# Design review: an antibody Fv against a Clostridioides cupin domain

The target is a cupin domain-containing protein from unclassified Clostridioides.

Target sequence: MVEQIFKLSVPNNERIVKKVISHEDFSYLQIVLNKGDKLAKYLSNANTYITVVRGTLSICLGKQEIHQYNAGILLKIPINTKIDVKNLHDDVLELIVIKVPVS

Starting Fv, with heavy chain (HC) and light chain (LC) each numbered sequentially: VH: QVQLVQSEAEVKKPGSSVKVSCKASGGIFELYLISWVRQAPGQGLEWMGGILLLFDSINYAQKFQGRVTITADKSTSTAYMELSSLRSEDTAVYYCARPRGGIDGGSEEDKEYWGQGTLVTVSS VL: DIQMTQSPSSLSASVGDRVTITCRASQSIRSDLNWYQQKPGKAPKLLIYAASSLESGVPSRFSGSGSGTDFTLTISSLQPEDFATYYCQQDFGDPYTFGQGTKVEIK

Co-folded model of the target and the binder:
Amino acid sequence: MVEQIFKLSVPNNERIVKKVISHEDFSYLQIVLNKGDKLAKYLSNANTYITVVRGTLSICLGKQEIHQYNAGILLKIPINTKIDVKNLHDDVLELIVIKVPVS
Amino acid sequence: QVQLVQSEAEVKKPGSSVKVSCKASGGIFELYLISWVRQAPGQGLEWMGGILLLFDSINYAQKFQGRVTITADKSTSTAYMELSSLRSEDTAVYYCARPRGGIDGGSEEDKEYWGQGTLVTVSS
Amino acid sequence: DIQMTQSPSSLSASVGDRVTITCRASQSIRSDLNWYQQKPGKAPKLLIYAASSLESGVPSRFSGSGSGTDFTLTISSLQPEDFATYYCQQDFGDPYTFGQGTKVEIK
Repeated sequence: MVEQIFKLSVPNNERIVKKVISHEDFSYLQIVLNKGDKLAKYLSNANTYITVVRGTLSICLGKQEIHQYNAGILLKIPINTKIDVKNLHDDVLELIVIKVPVS
Repeated sequence: QVQLVQSEAEVKKPGSSVKVSCKASGGIFELYLISWVRQAPGQGLEWMGGILLLFDSINYAQKFQGRVTITADKSTSTAYMELSSLRSEDTAVYYCARPRGGIDGGSEEDKEYWGQGTLVTVSS
Repeated sequence: DIQMTQSPSSLSASVGDRVTITCRASQSIRSDLNWYQQKPGKAPKLLIYAASSLESGVPSRFSGSGSGTDFTLTISSLQPEDFATYYCQQDFGDPYTFGQGTKVEIK
């Protein structure tokens, strides 16, 4: 088959952090956060694309104040941006995170 | 309960390298941001860099760029800081720390944790 | 790099005194300012994060205030266990930087 198949985890009220694809050209992650969960603040080392699959993303980017994004939103975040991600809402937050290194 | 345990004190000669380890227990190590901070005798604190395995994010303070290498091994839940081309002014206590805001952040474990420190003495 | 300047470098105070330590950033850091306590031979201990938020397990006599460039740590009634060196630290920009420290001694 010419295609490669990768499977996402099915959310079941458990936290999920899965590197679905880990490749030198890009990374594809599935992240599921429950109410009150956070990622550690970090400085991006690649162009970062965050898709909100479900729930509401609460995020601080660089010097910005917190912003909230509902499902169906895709964020493009440039390299060297401090990223602070959390779920401040009752509903589960599911994200797809793609990292694309700058060449 | 998160706990960070560092390797023992070392005595090194100028020009050599030192590799300090920081073994984490509790929580999900791949999701930690592990920072390295040093303190020369009688002096203040100096951030050296940090690593977050989840995003392959490694940052170094510019002062140490080229001399410091920060790595981690998820199979042993251990982070490492290696400092090369040692000089006498590199004599310091080296700390690892896990800042607040890990993925466990909604649990009662959302606090900052520090290793006990590792004294590295550089003398001829 | 963002320079953090603490004042005073040292102070002497009696048990029960109100102690105030200031920290100034060379540029705005919003409220991304932490305060640490360090006793001799020990790792630093986080007291205050995000300028004014109290870390779990820290006594309520400690408080922080400020935003932008000017920040203050206050100990409302100094206790014998509070003599230590205090550091501010910004986590707004890389590299994270610390103030030079303020040594609090009991008279």

All structures and binding outcomes here come from computation, and none has been measured.

## 1. HC L33M/G101R

The HC L33M/G101R mutant is predicted to show stronger binding than the starting design. In CDR-H3, HC G101 makes a backbone hydrogen bond with target A40, whereas the arginine lies against target R15 despite their like charges. HC I103 leaves target L39 for G36 and K86, and HC E30 loses its salt bridge to target K19.

HC 33 only grazes target A40 and K41 as either residue. The rearranged CDR-H3 contacts therefore seem the likelier cause, though neither mutation is tested alone. This mutant becomes the current lead.

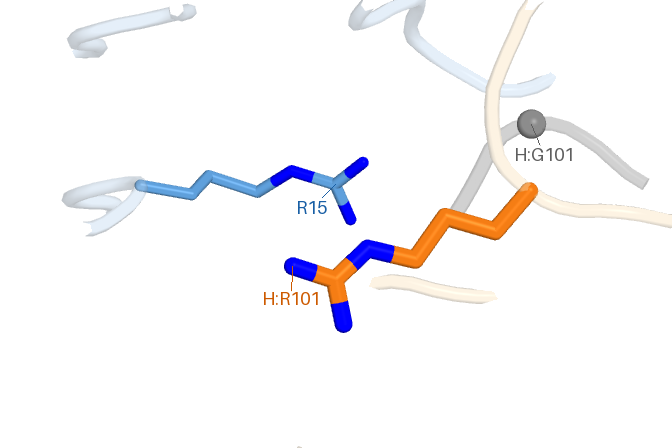
HC G101R beside target R15, with the old binder laid onto the new pose, the old residue in gray, the new in orange and the target in blue. The close-ups each come from a single predicted structure, whose polar contacts are dashed; the text goes by what most predictions agree on, which may be fewer bonds.

## 2. LC D91M

My read on LC D91M is a large loss in predicted affinity. In the current lead, this CDR-L3 aspartate holds target K41 through a salt bridge and a backbone hydrogen bond. The methionine mutant cannot be placed reliably on the target, so its contacts are unknown. Methionine cannot balance a lysine's charge, which suggests that the ion pair anchors the complex. LC D91 stays.

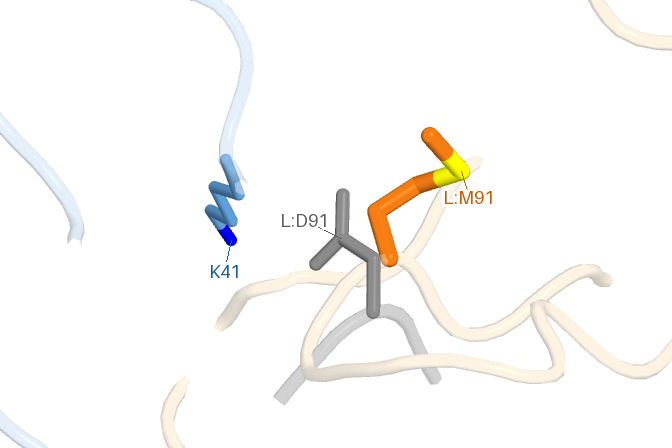
LC D91M with target K41.

## 3. HC L54E/R101E

According to the prediction, HC L54E/R101E binds about as well as the current lead. HC E101 forms a salt bridge with target R15 and backbone hydrogen bonds with target R15 and K38. In CDR-H2, HC E54 gives up the leucine's packing on target V17 and L29 and takes over from HC L53 in hydrogen bonding to target K19. Better charge pairing may offset lost hydrophobic contact, or both mutations may matter little. Neither is kept.

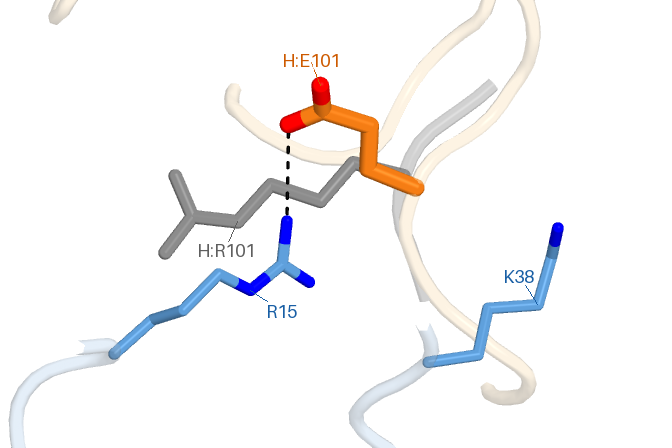
HC R101E with target R15 and K38.

## 4. HC M33R/LC E55Q

The model estimates that HC M33R/LC E55Q leaves binding essentially unchanged. Arginine at HC 33 skims target A40 and K41 just as methionine does, and LC 55 has no lasting target contact in either form. Elsewhere, LC D94 loses its salt bridge to target K82, and HC R100 comes near the like charge of target K38. Both mutated sites appear peripheral, and the current lead stands.

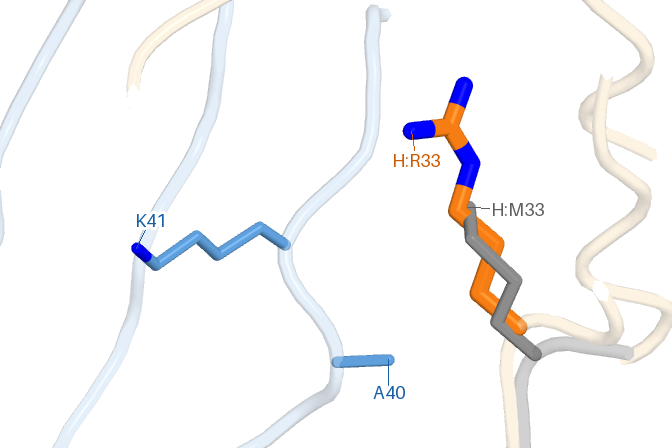
HC M33R with target A40 and K41.

## 5. HC L31Y

HC L31Y is expected to leave affinity about where it is. The CDR-H1 leucine rests on target V17, and tyrosine keeps that contact while adding a hydrogen bond to the same residue's backbone. The new bond may do little more than replace one with water. The mutation is not carried forward.

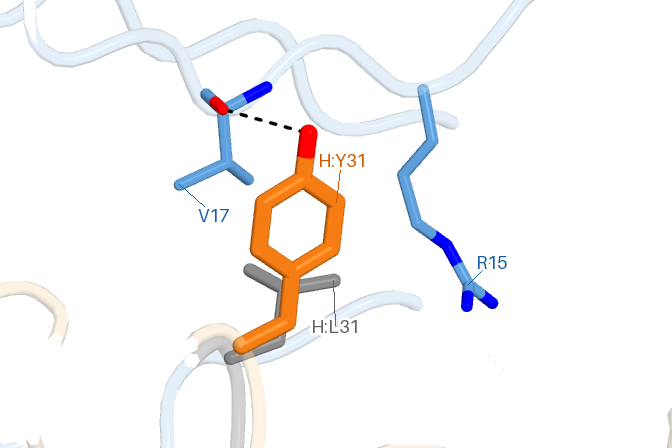
HC L31Y with target R15 and V17.

## 6. LC G93Y/D94F

Engineered into the current lead, LC G93Y/D94F is predicted to tighten binding. LC G93 has no stable contact, whereas the tyrosine lies across target G62, K63 and K82. LC F94 trades the aspartate's salt bridge with target K82 for packing against target K41, Y42 and L43.

Nearby, LC Q27, R30 and F92 gain polar contacts with target K63, E65 and K82, respectively. The links from HC D56 to target K19 and from LC Y96 to target K82 are lost. Aromatic rings plausibly suit this patch because lysines offer long hydrocarbon stems as well as charged tips. Both mutations enter the current lead.

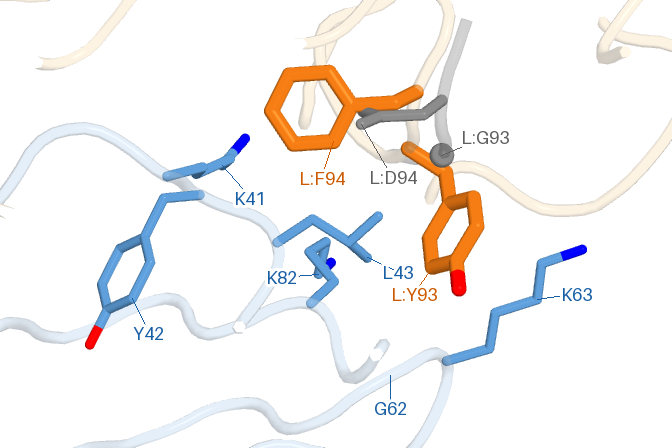
LC G93Y/D94F with target K41, Y42, L43, G62, K63 and K82.

## 7. HC I103T

The HC I103T mutant is predicted to bind on par with the current lead. Threonine keeps the isoleucine's backbone hydrogen bond with target G36 and its packing on target G36, K38, K86 and L88. It adds a side-chain hydrogen bond to target G36, while HC D110 approaches the like-charged target D37. A smaller, polar branched residue seems to serve equally well, and HC I103 is retained.

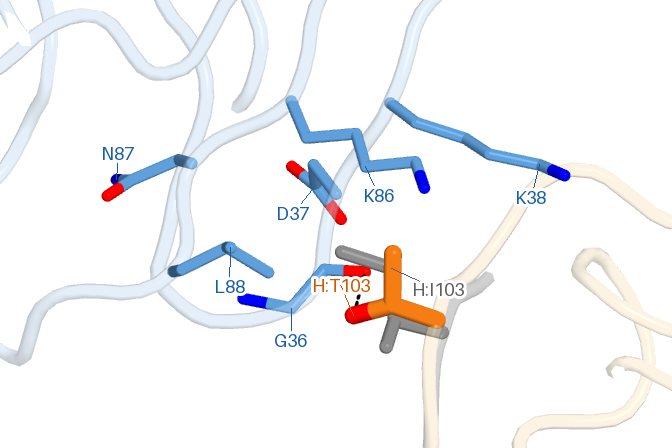
HC I103T with target G36, D37, K38, K86, N87 and L88.

## 8. HC R101G/LC F94D

I read HC R101G/LC F94D as a large loss in predicted affinity. Both positions return to their starting residues. HC G101 regains its backbone bond with target A40 but lacks the arginine's packing on target R15. LC D94 recovers the salt bridge to target K82 at the expense of the ring's contact with target K41, Y42 and L43.

The binder also shifts, and HC I103 stops packing against target G36 and K38. The restored polar bonds apparently cannot replace the lost packing, though each mutation's share is unknown. Both are discarded.

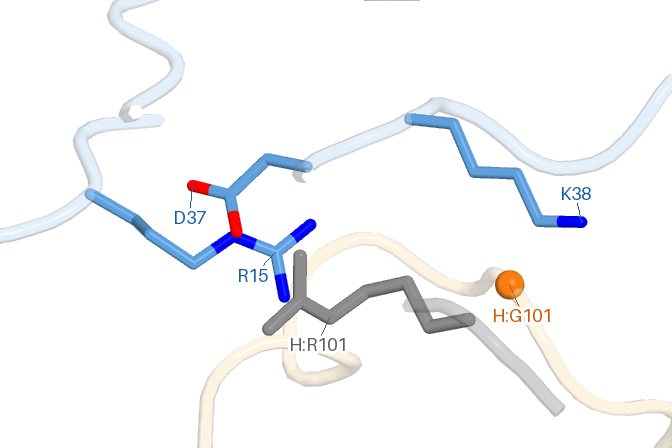
HC R101G with target R15, D37 and K38.

## 9. HC I103E

According to the prediction, HC I103E binds much like the current lead. Glutamate keeps the backbone bond with target G36 and replaces the isoleucine's packing with salt bridges to target K38 and K86. HC D110 again sits near target D37. Isoleucine, threonine and glutamate all share the backbone bond, which may matter more here than side-chain chemistry. The current lead is unchanged.

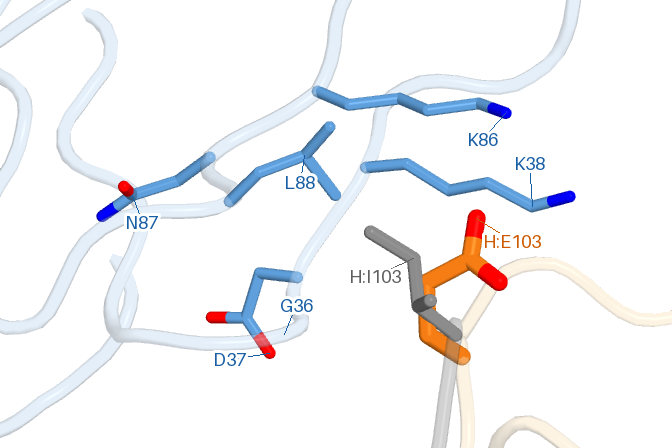
HC I103E with target G36, D37, K38, K86, N87 and L88.

## 10. HC L31D

The model estimates that HC L31D boosts binding. Aspartate still touches target V17 and adds a salt bridge to target R15, which loses its pairing with HC D110. Farther away, HC D56 regains its salt bridge to target K19, LC F94 reaches target K82, and HC F55 loses contact with target I31.

Since tyrosine at HC 31 makes no predicted difference, the negative charge is the likely benefit, perhaps because it eases the closeness of target R15 to HC R101. This mutant becomes the current lead.

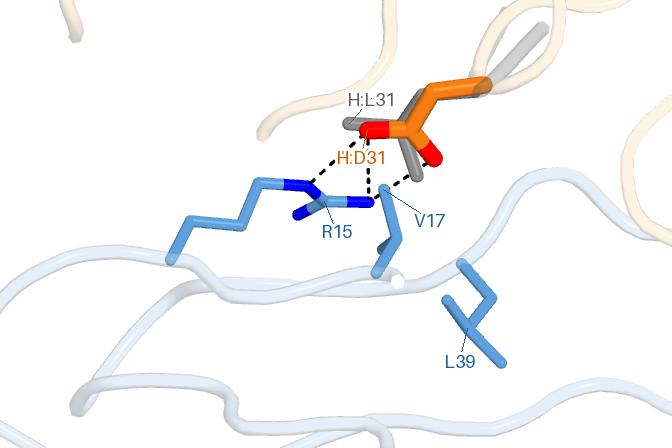
HC L31D with target R15, V17 and L39.

## 11. LC F94S

LC F94S is expected to lower affinity. The phenylalanine spans target K41, Y42, L43 and K82, while serine makes no persistent contact. As a single mutation, this indicates that LC F94 contributes in its own right, probably by covering nonpolar surface that a small polar residue cannot reach. The phenylalanine stays.

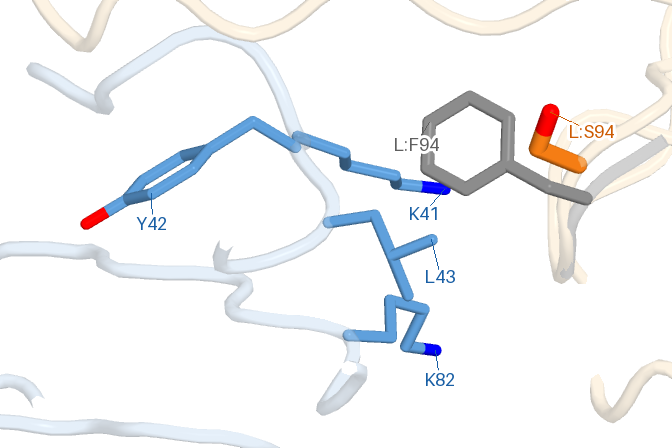
LC F94S with target K41, Y42, L43 and K82.

## 12. HC F55Y/LC F92I

Built into the current lead, HC F55Y/LC F92I is predicted to loosen binding sharply. HC F55 sits among target L29, L39 and Y42. Tyrosine loses target L29 but keeps the other contacts, including a backbone hydrogen bond to target K99. LC I92 only brushes the target, giving up the phenylalanine's packing on target K63 and backbone bond to target K82.

HC L52 also comes off target Y42, and HC S57 and LC Q27 lose hydrogen bonds. A hydroxyl may fit poorly in the hydrophobic patch, and isoleucine may be a poor substitute for a flat ring, but these effects cannot be separated. Neither mutation is kept.

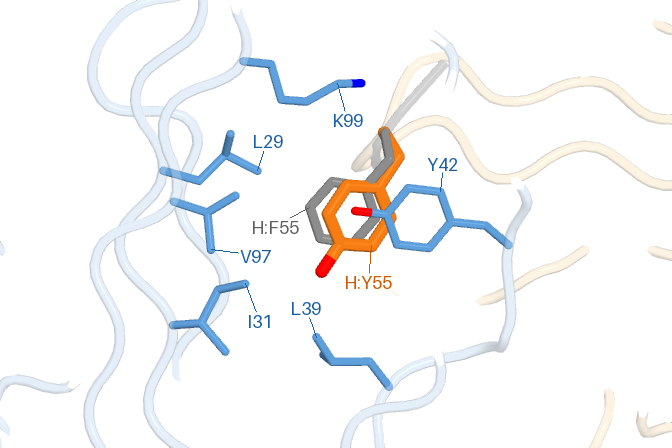
HC F55Y with target L29, I31, L39, Y42, V97 and K99.

## 13. HC G102D/LC F94M

The HC G102D/LC F94M mutant is predicted to show weaker binding than the current lead. HC G102 lightly touches target G36 and K38, and aspartate there puts a negative charge beside target D37. LC M94 retains only a glancing contact with target K41, so hydrophobicity alone does not reproduce the ring's packing. Repulsion, lost packing or both could be responsible. The current lead stands.

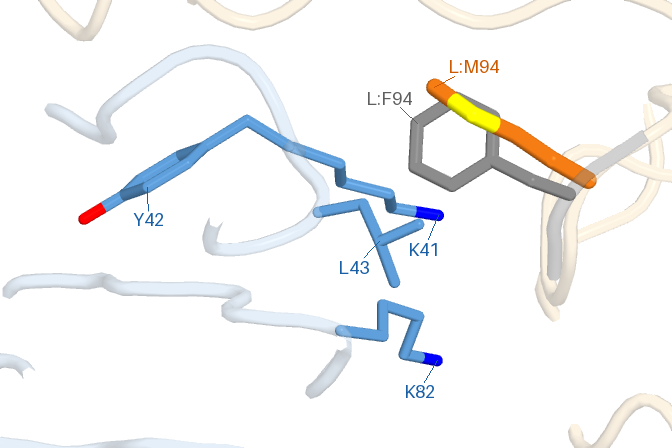
LC F94M with target K41, Y42, L43 and K82.

## 14. HC S57D/LC Y93G

My read on HC S57D/LC Y93G is a loss in predicted affinity. HC D57 preserves the serine's contact with target Y42 and its hydrogen bond to the backbone of target L43, and adds packing on that leucine. LC G93 loses the tyrosine's hold on target G62, K63 and K82. LC Q27 and F94 also release target K63 and K82, respectively. The contacts point toward the missing ring, although the pair does not isolate it. Both mutations are dropped.

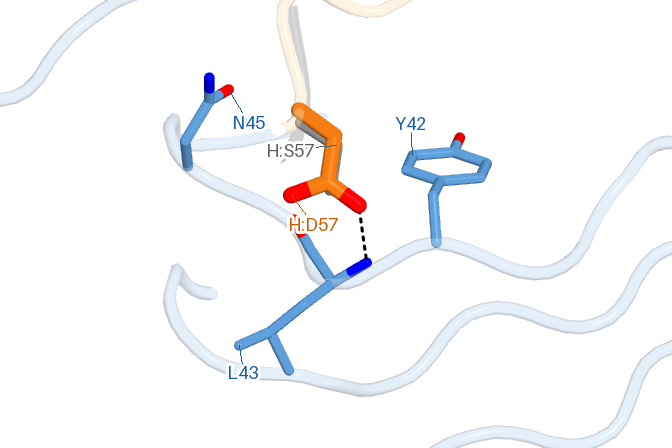
HC S57D with target Y42, L43 and N45.

## 15. LC Y96N

According to the prediction, LC Y96N binds about as well as the current lead. The tyrosine only just reaches target K41, and asparagine has no steady contact. LC Q27 loses its hydrogen bond to target K63, and some LC packing on target G62 and E65 disappears without evident cost. LC 96 looks marginal to this interface, and the tyrosine is retained.

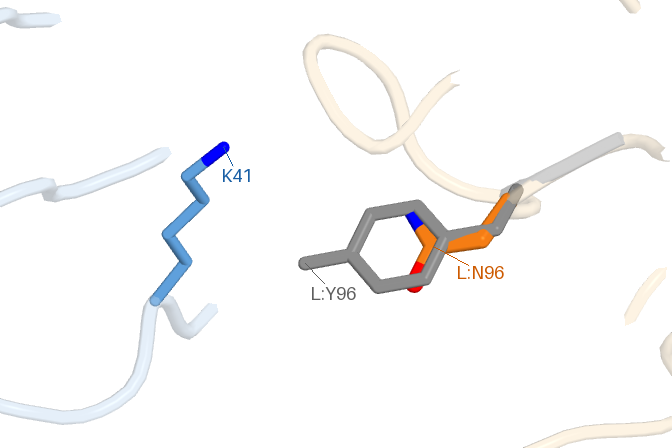
LC Y96N with target K41.

## 16. HC R101D

The model estimates that HC R101D diminishes binding. Aspartate forms a salt bridge with target K38 and touches target A40, but abandons target R15. HC D56 also loses its salt bridge to target K19.

Arginine and glutamate at HC 101 both engage target R15, while glycine and aspartate do not, so reach may matter more than charge. That inference is tentative, because glutamate and glycine appear only alongside other differences and without HC D31. HC R101 stays.

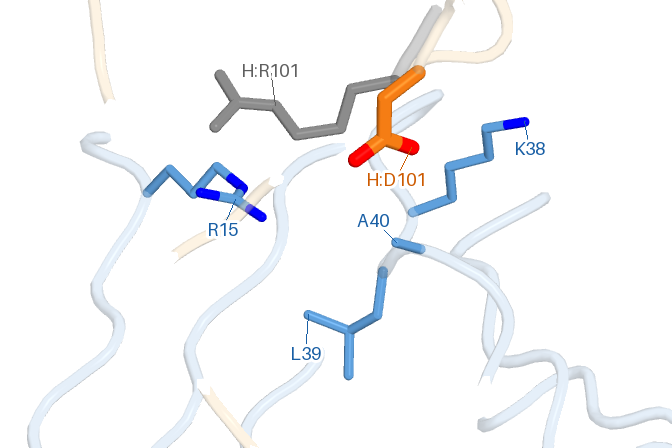
HC R101D with target R15, K38, L39 and A40.

## 17. HC L54N/LC Y93L

HC L54N/LC Y93L is expected to lower affinity. HC N54 keeps contact with target V17 but loses target L29, while HC F55 picks up target I31. LC L93 touches target G62, K63 and K82, as the tyrosine does. The contacts do not settle the cause, since mutant 3 also loses the leucine's packing on target L29 at no net predicted cost. Leucine may cover the LC 93 patch less well than a ring. Neither mutation is adopted.

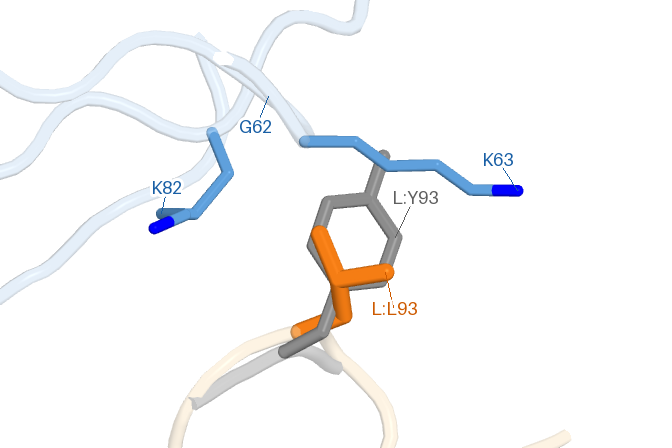
LC Y93L with target G62, K63 and K82.

## The final design and what the target wants

The best design is mutant 10, which carries HC L31D/L33M/G101R and LC G93Y/D94F. It is predicted to bind far better than the starting Fv, and its interface is modelled with confidence.

Final sequence: VH: QVQLVQSEAEVKKPGSSVKVSCKASGGIFEDYMISWVRQAPGQGLEWMGGILLLFDSINYAQKFQGRVTITADKSTSTAYMELSSLRSEDTAVYYCARPRRGIDGGSEEDKEYWGQGTLVTVSS VL: DIQMTQSPSSLSASVGDRVTITCRASQSIRSDLNWYQQKPGKAPKLLIYAASSLESGVPSRFSGSGSGTDFTLTISSLQPEDFATYYCQQDFYFPYTFGQGTKVEIK

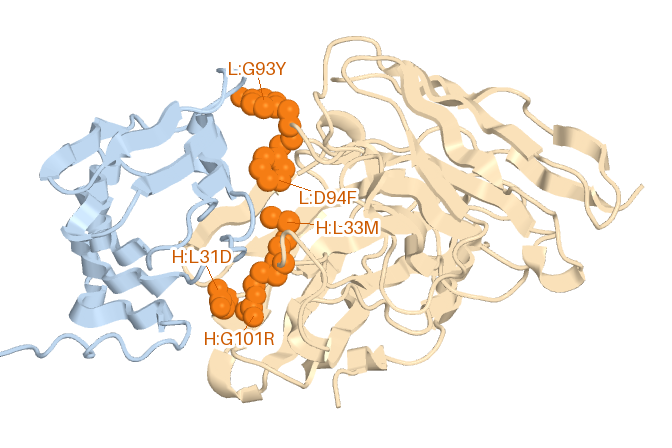
The final complex, with the target in pale blue, the binder in pale orange and side chains that differ from the start as orange spheres.

The predictions favor aromatic packing around well-placed acidic residues. In CDR-L3, they favor LC D91 paired with target K41, and LC F94 covering target K41, Y42, L43 and K82. Rings at LC 92 and 93, against target K63 and K82, also look preferable, though that evidence comes from paired mutations.

On the heavy chain, they favor aspartate at HC 31 and a long side chain at HC 101, both engaging target R15. HC L54 and F55 supply hydrophobic contact around target V17, L29, L39 and Y42, and the case for keeping HC F55 is the stronger, although neither is tested alone. HC 33, HC 103, LC 55 and LC 96 appear to tolerate the substitutions tried.

The predictions argue against removing the charge at LC 91, replacing the rings at LC 92 to 94, or putting a short residue at HC 101. Less certainly, they disfavor a hydroxyl on HC F55 and an acid at HC 102 beside target D37. Although this site is rich in lysine, a salt bridge gained at the expense of packing brings no predicted improvement in these mutants.